Substitutions in a nanobody modelled against a GFA family protein

The target is a GFA family protein from Pseudomonadota.

Target sequence: MVMSEQESRIWYGSCHCGQVKFTVITVLDKVVQCNCSICSKKGVLHHRVKPEQFQLLQGQEALQLYQFDTKEAKHWFCRHCGIHPFSNPRAAPDMISINVCCLDDFELDMVKPEVIPFDGRNWEAAVAKLNQQLNF

Starting nanobody, numbered sequentially along the chain: QVQLQESGGGLVQPGGSLRLSCAASGSISSLNLVGWYRQAPGKQRELVAAIFRLGFLEYADSVKGRFTISRDNAKNTVYLQMNSLKPEDTAVYYCTASRPGELGFYWGQGTQVTVSS

All structures and outcomes below are computed predictions that have not been verified by measurement.

(1) If the binder takes on G to Y at position 101, its engagement with the target will likely be greatly impaired. This CDR3 glycine only grazes target P51, and the variant cannot be placed reliably. The loop may need glycine's flexibility or lack room for a ring. The starting design remains the current lead.

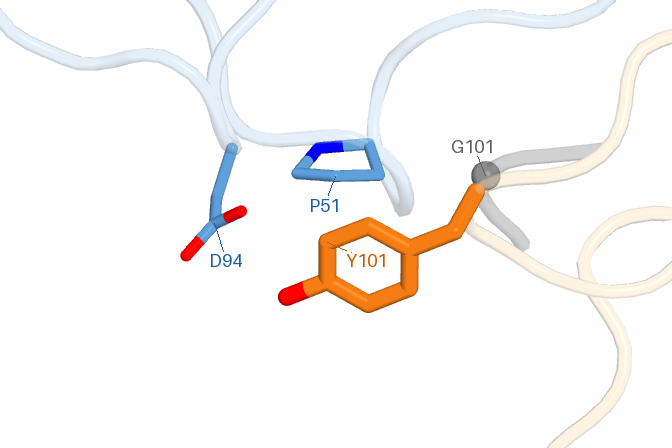
G to Y at position 101 near target P51 and D94, with the old side chain gray, the new one orange and target residues blue. Throughout, dashed lines are the polar contacts of just the one model drawn; the text counts only contacts that most of the models share.

(2) What N to L at position 32 produces is much weaker predicted binding. In CDR1, N32 hydrogen-bonds to target Q55 and the backbone of P51 and F54, and lies against E52. Leucine's side chain cannot form such bonds, which may explain why no dependable binding position emerges.

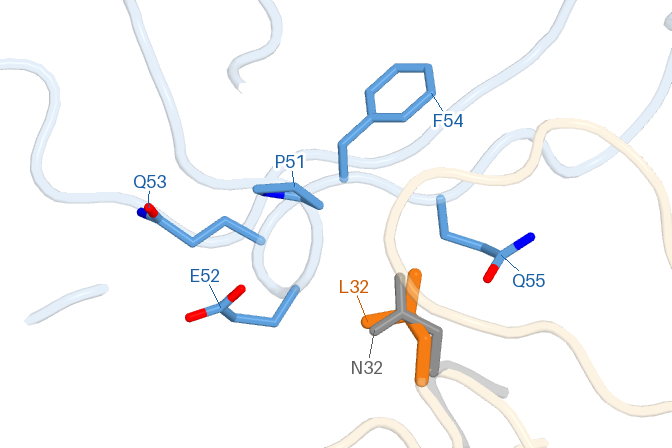
N to L at position 32, with target residues P51 to Q55.

(3) Combining R to V at position 53, L to K at 103 and G to H at 104 gives a large predicted regression from the current lead. Originally, R53 in CDR2 contacts target E52, while in CDR3 L103 rests on target L56 and W76 and G104 brushes Q60. The variant's placement is uncertain. A charge against that hydrophobic patch could be costly, but no substitution is isolated.

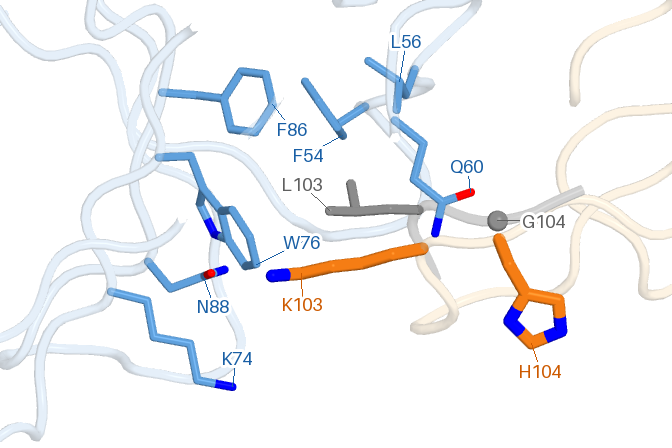
L to K at position 103 and G to H at 104, laid onto the earlier design's pose near target L56, Q60 and W76.

(4) With P to L at position 100, the binder's modelled hold on the target is stronger. Both side chains meet target P51 and E52 from CDR3. Binder L54 now reaches target E52 and Q53, while binder N32 loses its bond to the P51 backbone. The more flexible leucine may let the loops settle differently. This design becomes the current lead.

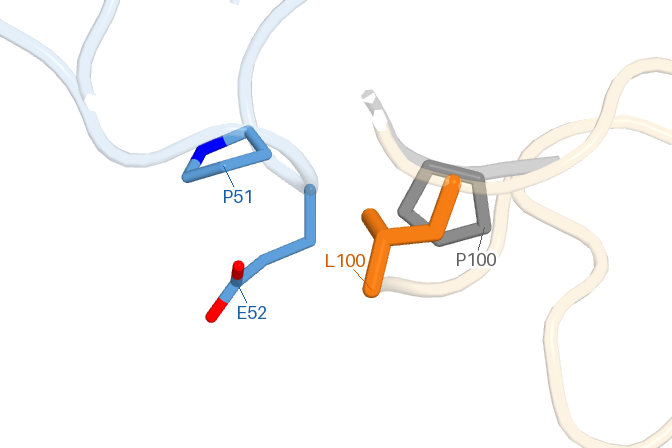
P to L at position 100, with target P51 and E52.

(5) N to Q at position 32, compared with the current lead, is predicted to reduce affinity sharply. Glutamine keeps the bond to the target's F54 backbone, adds backbone bonds to P51 and E52, and leans on E52, but loses the bond to Q55. Since leucine also fares poorly, the site seems to need asparagine's short reach as well as its polarity.

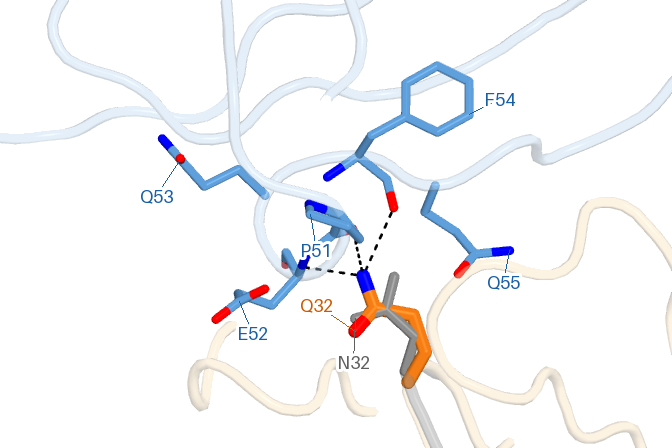
N to Q at position 32, with target residues P51 to Q55.

(6) If the binder takes on F to Y at position 52, its engagement will likely be preserved. This CDR2 ring stays against target T23, I25 and Q55, gaining a hydrogen bond to T23 but leaving I10. The changes may offset each other, and the current lead keeps phenylalanine.

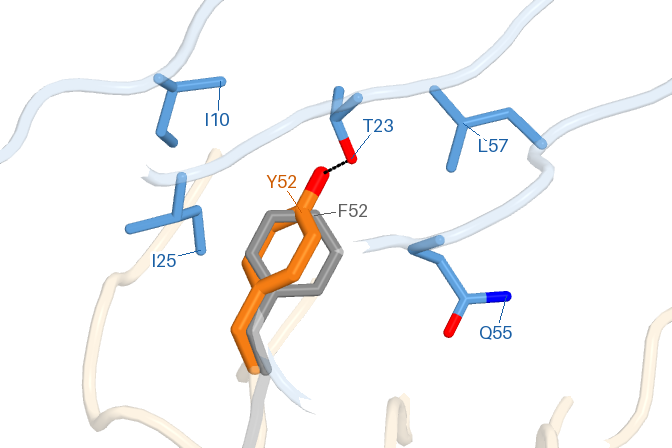
F to Y at position 52, with target I10, T23, I25, Q55 and L57.

(7) What F to L at position 105 produces is tighter predicted binding. The CDR3 phenylalanine rests on target L57, whereas leucine only skims target Q55, L56, L57 and Q60. Binder E58 gains contact with target I10, but the contacts do not clearly explain the improvement. This design becomes the current lead.

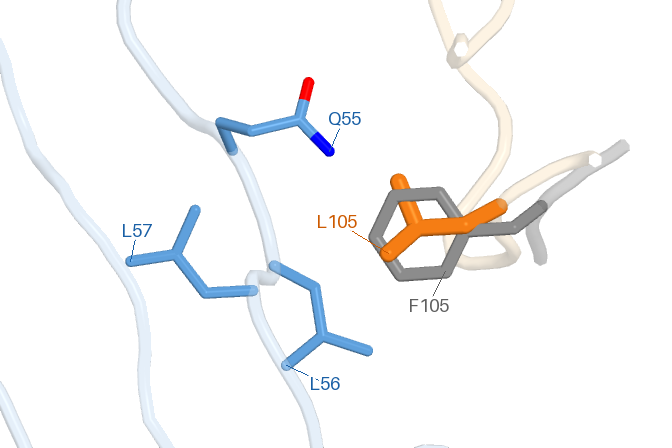
F to L at position 105, with target Q55, L56 and L57.

(8) For G to S at position 104, the prediction is essentially no change from the current lead. Serine turns a marginal contact with target Q60 into a hydrogen bond. Binder L103 also meets target F54, and binder L105 settles on target L57. The new bond may merely replace bonds to water, and serine is not adopted here.

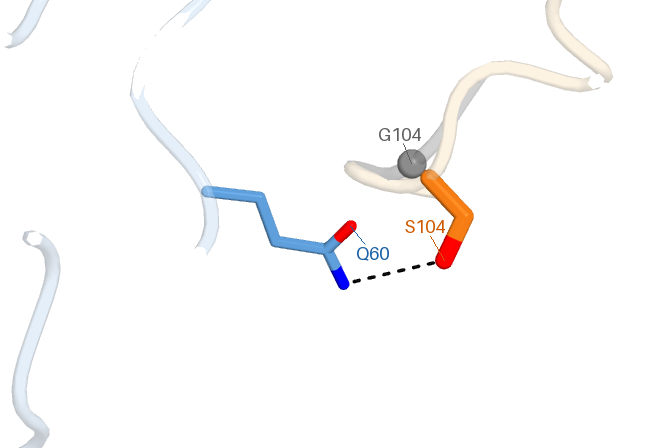
G to S at position 104, with target Q60.

(9) With L to H at position 100, the binder's modelled hold is much weaker. Histidine retains target P51 but loses E52, which also slips from binder L54 while coming against binder N32. A flat, polar ring seems to fit less well here than an aliphatic side chain.

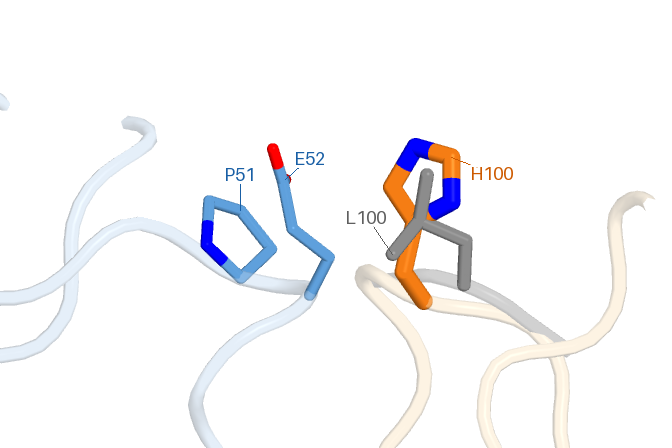
L to H at position 100, with target P51 and E52.

(10) Together, L to W at position 33, F to L at 56 and L to F at 105 are predicted to reduce affinity greatly. In the current lead, L33 in CDR1 contacts target Q55, F56 in CDR2 covers target S8, R9 and I25, and L105 lies loosely near target L57. The variant has no reliable placement. Restoring F105 undoes an earlier gain, but crowding at 33 or losing the ring at 56 could also contribute.

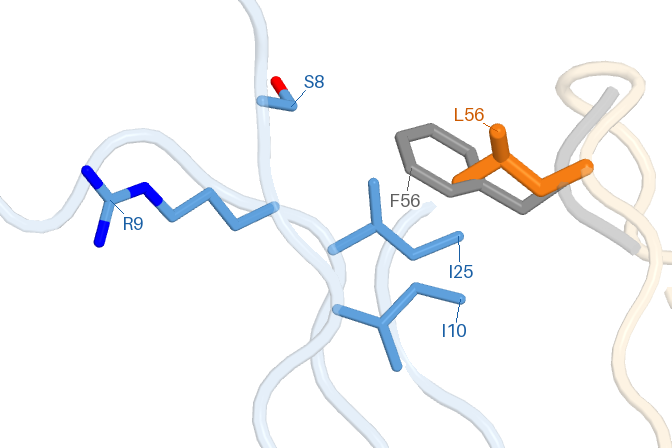
F to L at position 56, with target S8, R9, I10 and I25.

(11) If the binder takes on R to K at position 53, E to D at 58 and G to S at 104, its engagement will likely be enhanced. Like arginine, K53 scarcely reaches target E52. In CDR2, the shorter D58 keeps the contact and hydrogen bond with target Y12 but leaves I10, while binder F56 trades target R9 for I10. S104 bonds to target Q60. Serine alone was neutral, so the gain probably involves the other substitutions or the combination. All three enter the current lead.

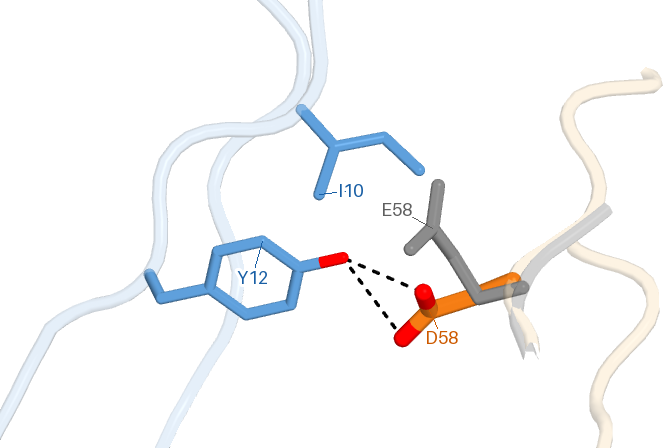
E to D at position 58, with target I10 and Y12.

(12) What D to L at position 58 produces is roughly unaltered predicted binding. Leucine stays against target Y12 without the hydrogen bond, and binder N32 gains contact with target E52. The bond thus appears dispensable, perhaps because nonpolar contact compensates. The current lead keeps aspartate.

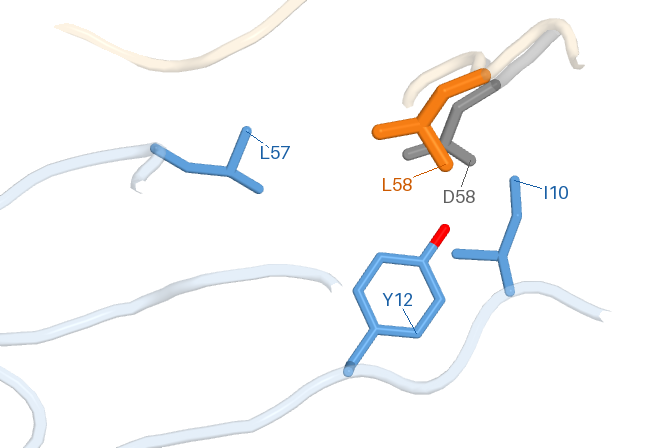
D to L at position 58, with target I10, Y12 and L57.

(13) For L to Y at position 100, the prediction is a large regression from the current lead. Tyrosine meets target P51 and E52 just as leucine does, so the contacts offer no explanation. Together with histidine, it suggests that aromatic rings fit poorly here.

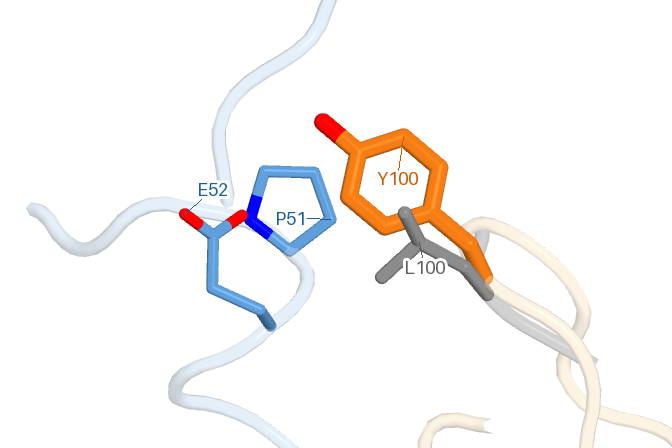
L to Y at position 100, with target P51 and E52.

(14) With L to Q at position 57, the binder's modelled hold is about the same. Either CDR2 side chain makes only glancing contact with target I10, so polarity probably matters little at this peripheral site. The current lead keeps leucine.

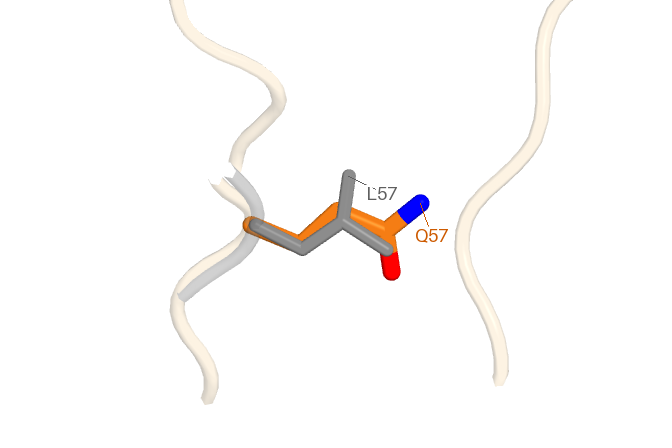
L to Q at position 57, with no target residue close enough to be drawn.

(15) Together, V to I at position 34, F to Y at 52 and L to P at 100 are predicted to preserve affinity. Neither CDR1 residue at 34 contacts the target steadily. Y52 keeps phenylalanine's partners and bonds to target T23, while P100 retains target P51 but loses E52. Binder N32 and K53 now contact target E52, and binder F56 regains target R9. These shifts may offset the loss of L100, though the effects cannot be separated. The current lead stands.

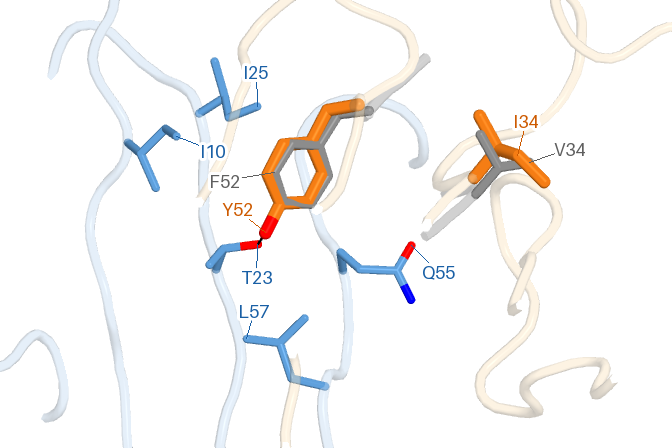
F to Y at position 52 and V to I at 34, with target I10, T23, I25, Q55 and L57.

(16) If the binder takes on L to R at position 54, its engagement will likely be severely impaired. This CDR2 leucine lies against target I25, E52 and Q53. Arginine abandons them for a hydrogen bond to target S8, and binder F52 gains target L57. Neither addition seems to replace leucine's close fit.

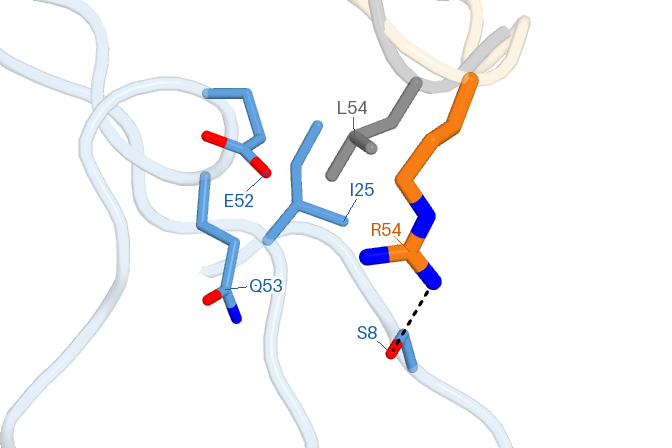
L to R at position 54, with target S8, I25, E52 and Q53.

(17) What F to I at position 52 produces is much weaker predicted binding. Isoleucine keeps target Q55 but loses I10, T23 and I25. Binder F56 also leaves target S8, while binder L103 gains target F54. Since tyrosine is tolerated, spanning this surface probably takes an aromatic ring.

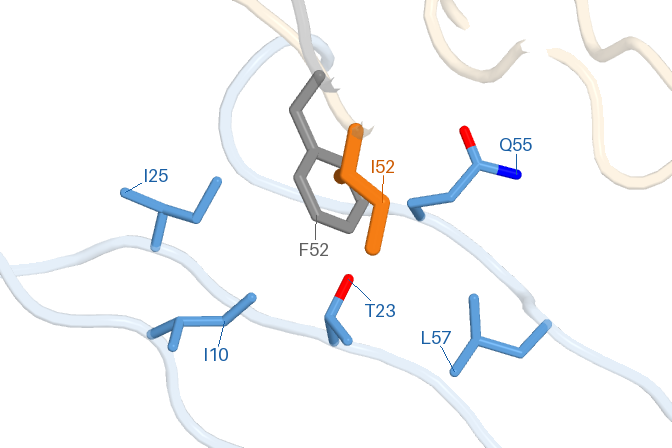
F to I at position 52, with target I10, T23, I25, Q55 and L57.

(18) For S to Y at position 98, the prediction is a large regression from the current lead. The CDR3 serine hydrogen-bonds to target Q55, whereas the tyrosine variant finds no dependable position. The ring is probably too bulky for this site.

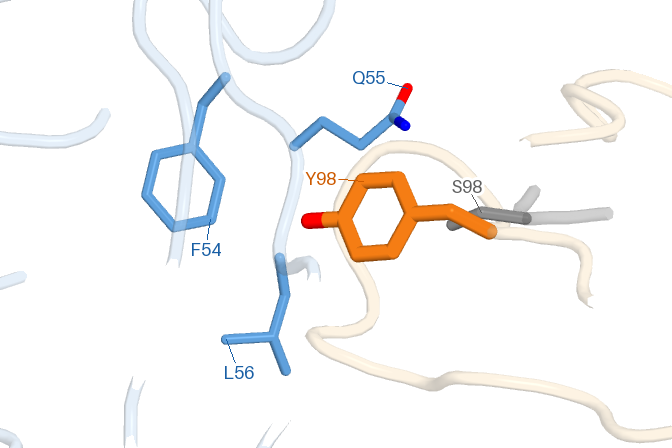
S to Y at position 98, with target F54, Q55 and L56.

Design 11 is the best overall, with a confidently modelled interface and predicted binding far better than at the start. It carries R to K at position 53, E to D at 58, P to L at 100, G to S at 104 and F to L at 105.

Final sequence: QVQLQESGGGLVQPGGSLRLSCAASGSISSLNLVGWYRQAPGKQRELVAAIFKLGFLDYADSVKGRFTISRDNAKNTVYLQMNSLKPEDTAVYYCTASRLGELSLYWGQGTQVTVSS

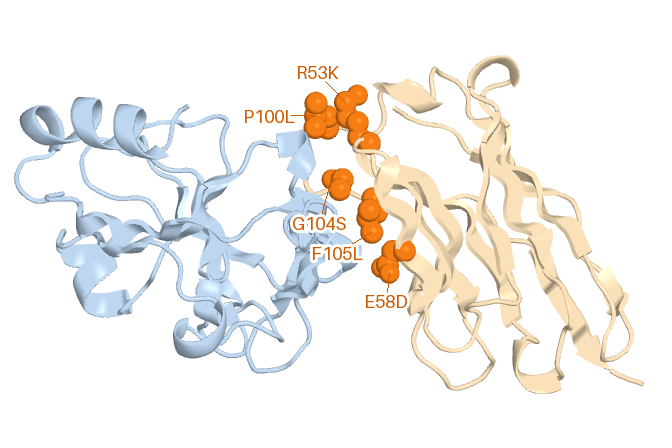
The final complex, with the target pale blue, the binder pale orange and side chains that differ from the start as orange spheres.

The predictions favor short polar side chains around target Q55: binder N32, which also bonds to the target's F54 backbone, and binder S98. The surface around target I25 favors hydrophobic cover, with phenylalanine or tyrosine at binder position 52 and leucine at 54. In CDR3, leucine is preferred at 100, against target P51 and E52, and outperforms phenylalanine at 105.

Binder L33, F56 and L103 add packing, although none is varied alone. In the framework, the unaltered Y37 bonds to the backbone of target L57, and L47 rests against that residue. Binder positions 57 and 58 tolerate polar or nonpolar side chains, and 104 accepts glycine or serine.

The predictions argue against aromatic rings at binder positions 98, 100 and 101, leucine or glutamine at 32, isoleucine at 52 and arginine at 54. Extra hydrogen bonds alone bring no clear predicted gain, and they should not come at the cost of hydrophobic cover or the bonds to target Q55.